# An antibody Fv against an AsnC family transcriptional regulator from Halobacteria

Target sequence: MVEAYVMITAAAGTARTVAETISELDEVSRARIIAGEFDIIAEVEAASNQELLSVVTEDIQSIENVGHTRTCIVLE

Starting Fv, numbered sequentially along each chain: VH: QVQLVQSGAEVKKPGSSVKVSCKASGYHIYYSRTHWVRQAPGQGLEWIGYIRLLRGSIEYNQKFKDKATITADESTNTAYMELSSLRSEDTAVYYCARLKPNEAYWGQGTLVTVSS VL: DIQMTQSPSTLSASVGDRVTITCSASSSVDYVHWYQQKPGKAPKLLIYTTSNLQSGVPARFSGSGSGTEFTLTISSLQPDDFATYYCHQSYGGLTTFGQGTKVEVK

Here is the predicted structure of the unmutated complex.
């Protein structure tokens, strides 16, 4: 199992809706709105690094109004 | 609040088919896996398969691959499982479930009885 | 495809007993979940990710283990705890349950 924090930008005015949709993904335990360079931080748990990549690039990125993502893999 | 509501009990003759529904509320089934699990009388839980419309993901336990067909309708937020060529050993309670790592939500179960 | 084997299949116990149920995986898994099920009811999540208690689960329940061996422990059995317990693992949505352990009145 791989744990990661994924930081996400969202189109202006859409952060709440985007965070709610991200939270509905099975691999996402929590998604929170944040201030700064990114708009949302998601806690992601995936079976493997390959599945984590699919979650970010295929699932999160397919959500309307999602912009850029940055993935930080948890080491400890 | 997340809720899964299943269709009512069914009594079927051998050789027929049955379609069980699972209506979700409180989330969109498009983004989550909807699992199907059966439990024969006095027996344990057996995983049948899941559907997740996101990326068109459908997986079956090999045991049920020729028995069950899992579908979903995003517009009504409802998942379905159809069992074909019913036999007496298919008599069981069938559950739908949303199984996240830290949360689980189960339907109330649907009893399917197959008898002559 | 991972097989999950629980031991014992049936356990007779009295109120106040310490109960230990084991779950063995056919190959190494990162974690398991534990469910409780009472007759006529859907399973209820007790413990997720090996050792984390679900909200509302009494502290007498605990889980531990790693690799291929996992345990559920009830430190002092209560009347509400007579039920069947299942371990559960998944890998990318592919799901396996143990065969179950029935805890019944001695």
């Amino acid at each position: 199992m791989v744990e990661a924090y994924v930081m996400i930008t969202a189109a202006a005015g859409t952060a709440r809706t985007v965070a709610e949709t991200i939270s509905e993904l099975d691999e996402v335990s929590r998604a929170r709105i944040i201030a700064g360079e990114f708009d949302i931080i998601a806690e992601v748990e995936a079976a493997s690094n390959q599945e984590l990549l699919s979650v970010v690039t295929e699932d999160i990125q397919s959500i309307e109004n999602v912009g850029h993502t940055r993935t930080c893999i948890v080491l400890e | 609040q997340v809720q899964l509501v299943q269709s009512g009990a069914e009594v079927k003759k051998p050789g027929s088919s049955v379609k069980v529904s699972c209506k979700a509320s409180g989330y969109h089934i498009y983004y989550s896996r909807t699992h199907w699990v059966r439990q024969a009388p006095g027996q344990g839980l057996e995983w049948i398969g899941y559907i997740r419309l996101l990326r068109g993901s459908i997986e079956y336990n090999q045991k049920f691959k020729d028995k069950a067909t899992i579908t979903a309708d995003e517009s009504t937020n409802t998942a379905y499982m159809e069992l074909s060529s019913l036999r007496s050993e298919d008599t069981a309670v069938y559950y739908c479930a949303r199984l996240k790592p830290n949360e689980a939500y189960w339907g109330q179960g649907t009893l399917v009885t197959v008898s002559s | 495809d991972i097989q999950m084997t629980q031991s014992p299949s049936t356990l007779s116990a009295s109120v106040g007993d310490r109960v230990t149920i084991t779950c063995s995986a056919s190959s190494s898994v990162d974690y398991v979940h534990w469910y409780q099920q009472k007759p006529g009811k859907a399973p209820k999540l007790l413990i997720y990710t090996t050792s984390n208690l679900q909200s509302g689960v009494p502290a007498r329940f605990s889980g531990s283990g790693s690799g291929t061996e996992f345990t559920l422990t009830i430190s002092s059995l209560q009347p509400d705890d007579f039920a069947t317990y299942y371990c559960h693992q998944s890998y990318g949505g592919l799901t396996t349950f143990g065969q179950g352990t029935k805890v019944e009145v001695k």

All structures and changes in binding described here are computational predictions, not experimental observations.

Step 1. The mutations heavy-chain Y31->Q and R98->N give a design predicted to bind far worse than the starting Fv, which remains the incumbent. In CDR-H1, Y31 lies against target T21, E24 and L25, while R98 in CDR-H3 hydrogen-bonds to the backbone of target E24. The mutant cannot be placed reliably on the target. Losing the aromatic surface, the reach of arginine, or both could be responsible.

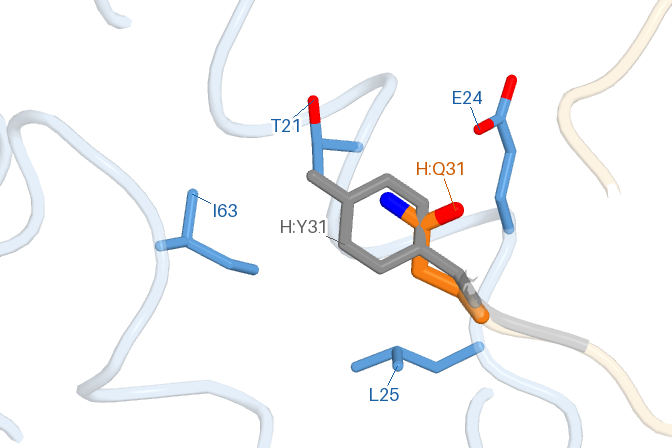
Heavy-chain Y31->Q beside target T21, E24 and L25, with the old side chain gray, the new one orange and the target's residues blue. Here and below, any dashes link polar atoms that lie close in one sampled model; the description keeps to bonds found in a majority of the models.

Step 2. With heavy-chain P101->R and light-chain V29->I, the Fv is predicted to bind better and becomes the incumbent. The CDR-H3 proline only grazes target D26 and E45, whereas arginine forms salt bridges with target E3 and E45. Light-chain position 29 makes no lasting contact either way. The new charge pairing probably supplies the gain, despite some lost CDR-H1 contacts with target E24 and E51.

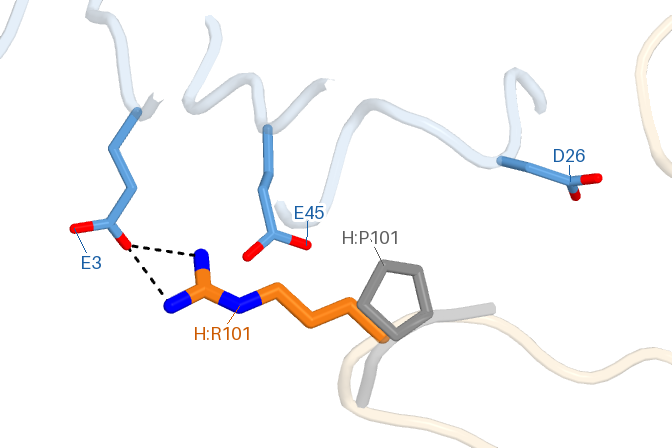
Heavy-chain P101->R with target E3, D26 and E45.

Step 3. Light-chain Y31->T leaves predicted binding about the same, and the incumbent stays. This CDR-L1 tyrosine touches target M1 and E45 and hydrogen-bonds to the latter, while the shorter threonine holds neither. Heavy-chain K100 gains a hydrogen bond to the backbone of target L25. The tyrosine's contacts appear dispensable, or at least easily offset.

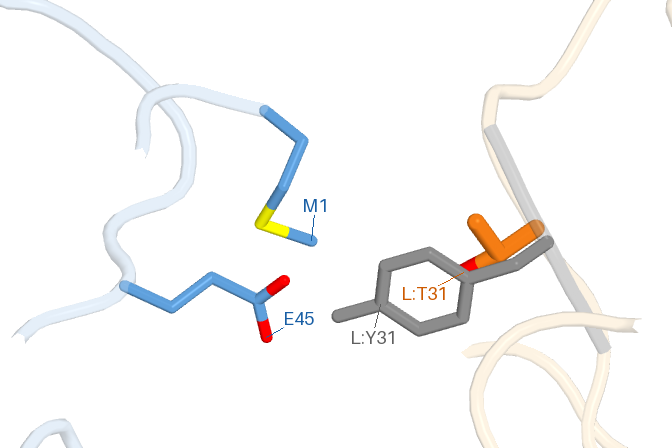
Light-chain Y31->T with target M1 and E45.

Step 4. Heavy-chain H28->Q and S32->Y, together with light-chain Y91->M, yield an Fv predicted to bind far worse, and it is discarded. In the incumbent, heavy-chain H28 and S32 hydrogen-bond to target E24 and D26 respectively, and light-chain Y91 rests against target A47. No dependable complex emerges for the mutant. A tyrosine may crowd the space that serine occupies, but the three mutations cannot be separated.

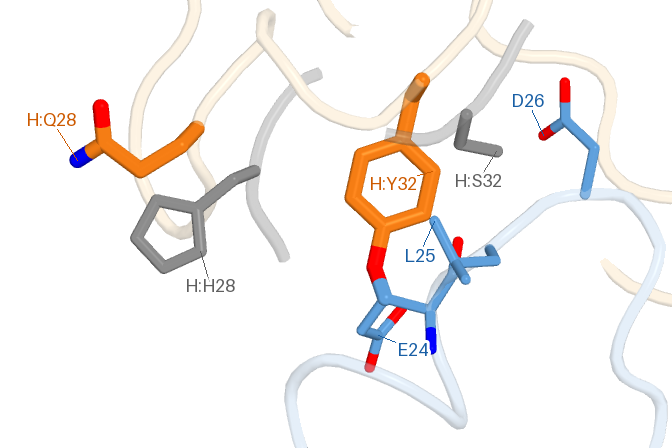
Heavy-chain S32->Y and H28->Q with target E24, L25 and D26.

Step 5. Heavy-chain G26->D and L54->F make little difference to predicted binding and are not kept. The aspartate finds no stable partner. In CDR-H2, leucine touches target D59, and phenylalanine extends that contact to target L25, S62 and I63. Meanwhile heavy-chain Y27 and Y31 lose contact with target E24, and Y31 also with target L25. The larger ring may simply trade one patch of contact for another.

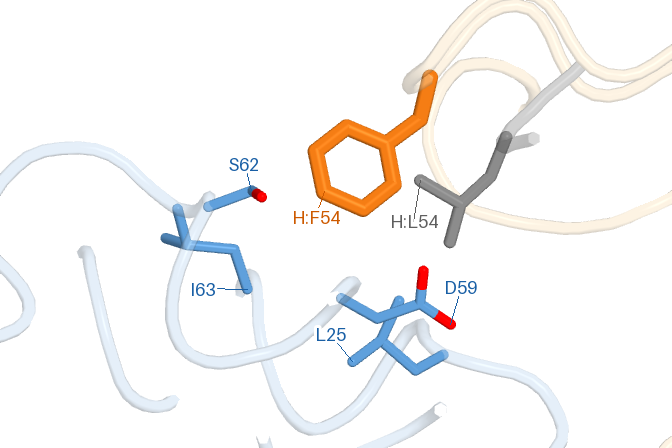
Heavy-chain L54->F with target L25, D59, S62 and I63.

Step 6. A design carrying heavy-chain Y27->K and Y31->L and light-chain D30->N is predicted to bind far worse, so the incumbent stands. The lysine and leucine touch the same target residues as the tyrosines they replace. Light-chain position 30 loses its hydrogen bond to the backbone of target M1, and heavy-chain S32 loses its bond to target D26. These changes hardly explain so large a fall, though smaller side chains may cover the target's helix less well than aromatic rings.

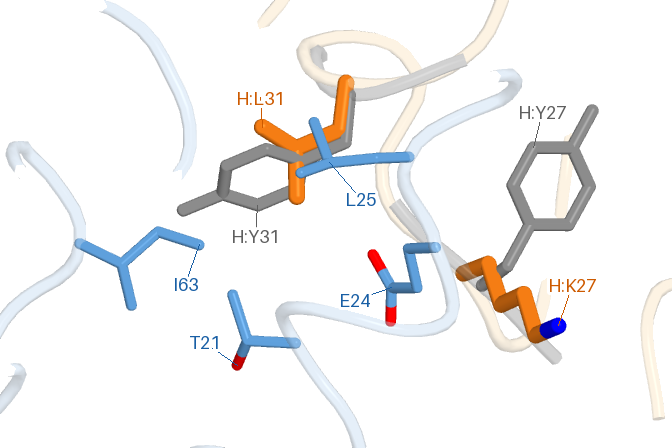
Heavy-chain Y31->L and Y27->K with target T21, E24 and L25.

Step 7. After heavy-chain R33->Y and light-chain D30->M, the Fv is predicted to bind far worse, and neither mutation is retained. Tyrosine preserves the backbone hydrogen bond and close contact with target D26, but it cannot replace the arginine's salt bridges to target D26 and E27. Methionine still touches target M1 without hydrogen-bonding to it. Removing a positive charge beside adjacent carboxylates is a plausible cause, although the light-chain mutation may share in it.

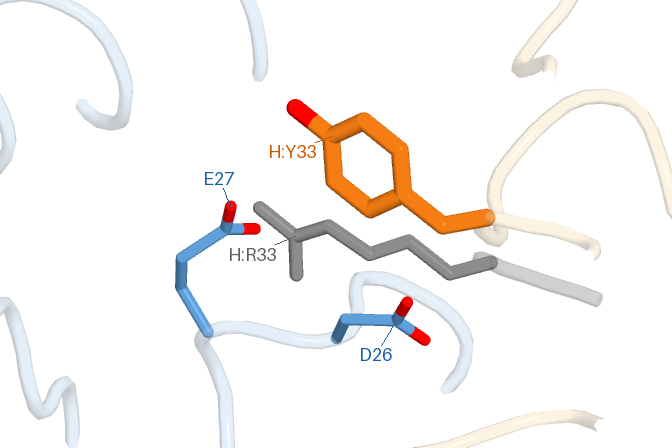
Heavy-chain R33->Y with target D26 and E27.

Step 8. The single mutation heavy-chain L54->I produces a new incumbent, predicted to bind better. Both isomers lie against target D59, so the visible differences are elsewhere. Heavy-chain R52 gains a salt bridge to target D59, R55 meets target S54, and K100 hydrogen-bonds to the backbone of target L25. The β-branched side chain may settle CDR-H2 in a way that favors the neighboring arginines.

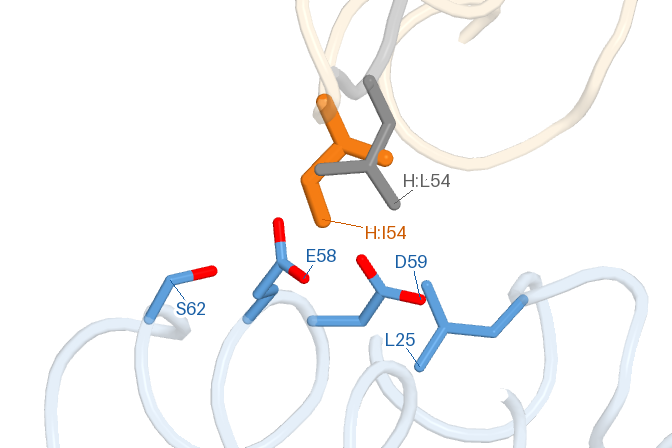
Heavy-chain L54->I with target L25, E58, D59 and S62.

Step 9. Predicted binding holds roughly level with heavy-chain R52->Y and light-chain Y91->H, and the incumbent is unchanged. Position 52 exchanges salt bridges to target E27, E51 and D59 for a hydrogen bond and close contact with D59. The histidine touches target A47 as tyrosine does. Heavy-chain R33 picks up a salt bridge to target E51, which may help make the charge at position 52 expendable.

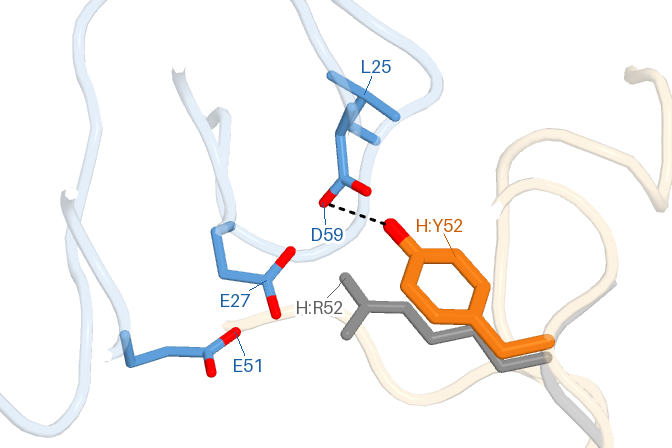
Heavy-chain R52->Y with target E27, E51 and D59.

Step 10. Combining heavy-chain R52->Y, I58->T and R101->M gives an Fv that is predicted to bind better and takes over as incumbent. Y52 again hydrogen-bonds to target D59, and heavy-chain position 58 stays clear of the target. Methionine gives up the salt bridge to target E45 but lies across target M1, E27 and E45, while its backbone hydrogen-bonds to that of target D26. Light-chain T49 also reaches target M1. Given step 9, methionine is the likeliest contributor, perhaps because a flexible nonpolar chain fits among these side chains, but it is not tested alone.

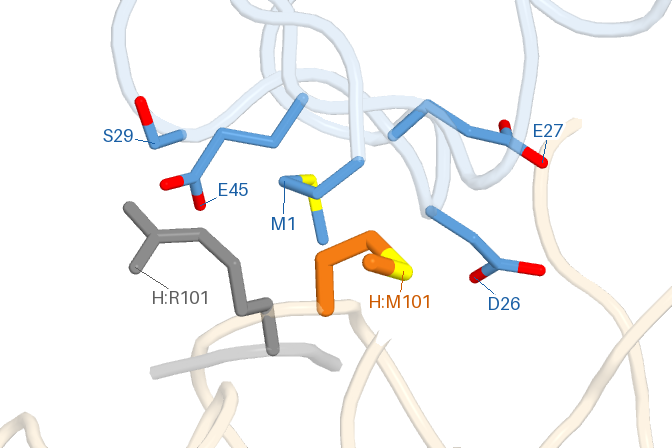
Heavy-chain R101->M with target M1, D26, E27 and E45.

Step 11. Heavy-chain R55->S paired with light-chain S90->Q is predicted to bind worse and is dropped. The CDR-H2 arginine forms salt bridges with target E51 and D59 and leans on target S54, whereas serine is short and uncharged and keeps none of this. Heavy-chain R33 also loses its bridge to target E51. Light-chain position 90 has no persistent contact in either form, which points toward the missing arginine.

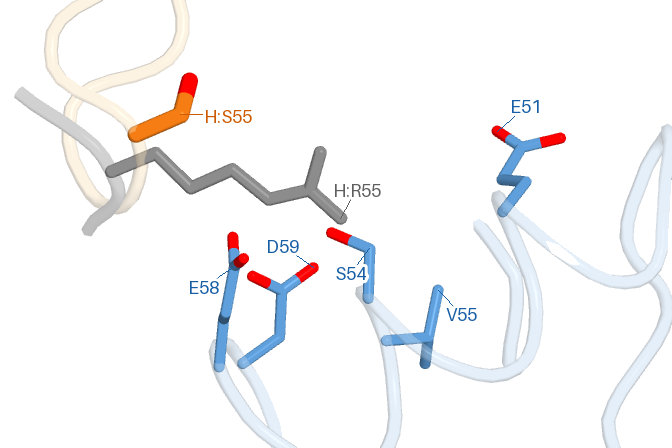
Heavy-chain R55->S with target E51, S54 and D59.

Step 12. When heavy-chain R55->S comes with L99->M and N102->D, the Fv is again predicted to bind worse, and the incumbent holds. In CDR-H3, position 99 still only brushes target D26 and position 102 still touches target S29. The salt bridges from heavy-chain positions 55 and 33 disappear as in step 11. The same losses with different accompanying mutations strengthen the inference that R55 matters.

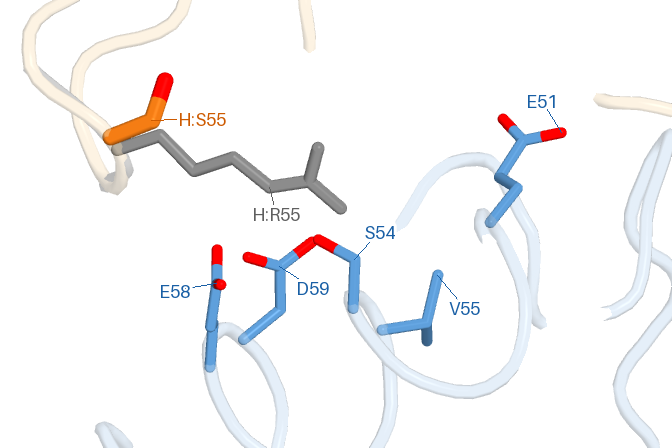
Heavy-chain R55->S with target E51, S54, E58 and D59.

Step 13. Reverting one position, heavy-chain T58->I, has no appreciable effect on predicted binding, so threonine stays. Neither side chain engages the target, although heavy-chain R55 gains contact with target D59. The improvement in step 10 therefore probably comes from heavy-chain positions 52 and 101.

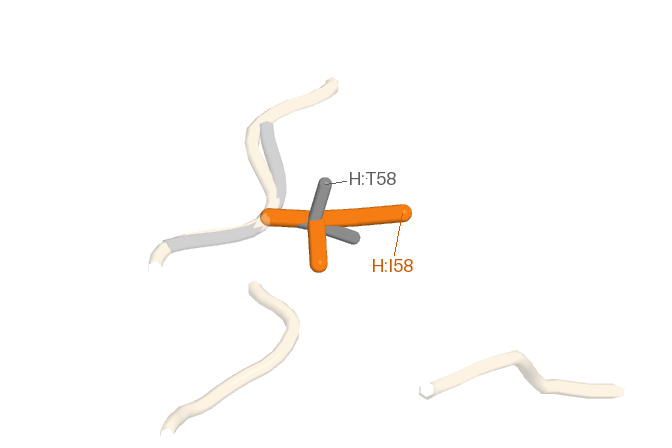
Heavy-chain T58->I, with no target residue near enough to be drawn.

Step 14. The variant with heavy-chain S32->A and M101->Y and light-chain D30->E is predicted to bind worse and is set aside. Alanine lacks the hydroxyl that bonds to target D26. Tyrosine touches target M1, S29 and E45 but loses target E27 and the backbone bond to target D26, and neighboring heavy-chain K100 loses its bonds to the backbone of target S23 and L25. Glutamate retains the hydrogen bond to target M1. The rigid ring may displace CDR-H3, though the missing hydroxyl could matter as much.

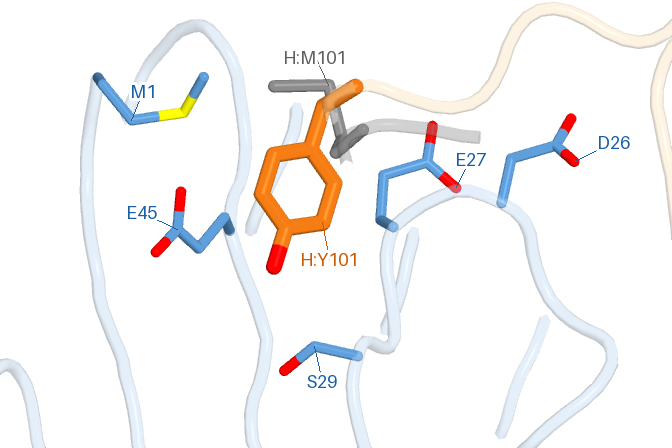
Heavy-chain M101->Y with target M1, E27, S29 and E45.

Step 15. Heavy-chain S32->N and R55->Y leave the Fv predicted to bind far worse, and the incumbent is kept. They replace the serine that hydrogen-bonds to target D26 and the arginine that pairs with target E51 and D59. The mutant has no trustworthy modelled position, so its contacts cannot be read. The result is consistent with earlier losses involving both sites.

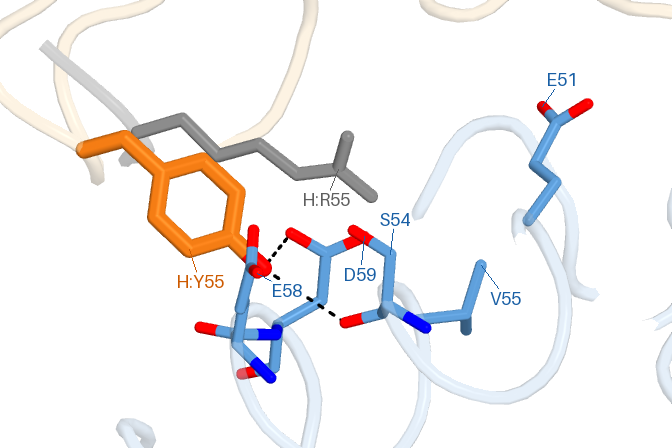
Heavy-chain R55->Y with target E51, S54 and D59.

The best design is the incumbent from step 10, which has a confidently modelled interface and is predicted to bind far better than the starting Fv. It carries heavy-chain R52->Y, L54->I, I58->T and P101->M, and light-chain V29->I.

Final sequence: VH: QVQLVQSGAEVKKPGSSVKVSCKASGYHIYYSRTHWVRQAPGQGLEWIGYIYLIRGSTEYNQKFKDKATITADESTNTAYMELSSLRSEDTAVYYCARLKMNEAYWGQGTLVTVSS VL: DIQMTQSPSTLSASVGDRVTITCSASSSIDYVHWYQQKPGKAPKLLIYTTSNLQSGVPARFSGSGSGTEFTLTISSLQPDDFATYYCHQSYGGLTTFGQGTKVEVK

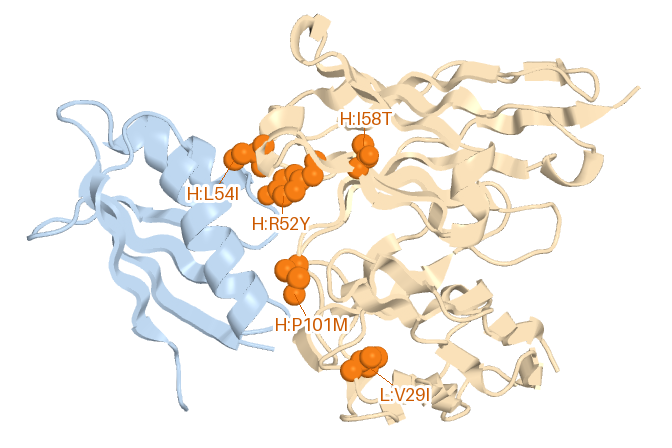
The final complex, with the target pale blue, the binder pale orange and the side chains that differ from the start shown as orange spheres.

The predictions favor a binder that grips the target from E24 to E27 and reaches its E51 and D59. On the heavy chain, this means arginines at 33 and 55 for the carboxylates, a small hydroxyl side chain at 32 for target D26, and tyrosines at 27 and 31 against the helix. Heavy-chain H28, R98 and K100 hydrogen-bond to the same region of the target, though none is tested alone.

Positive charge is not favored everywhere on this acidic surface. Heavy-chain position 52 accepts tyrosine, 54 prefers isoleucine to leucine, and 101 does well with methionine across target M1, E27 and E45. Light-chain D30, which hydrogen-bonds to target M1, is prudent to keep, while light-chain 31 and heavy-chain 58 tolerate change.

The changes to avoid are removing the charge at heavy-chain 33 or 55, replacing heavy-chain S32 or Y31, and putting tyrosine at heavy-chain 101, with the caution that each of these is tested only alongside other mutations.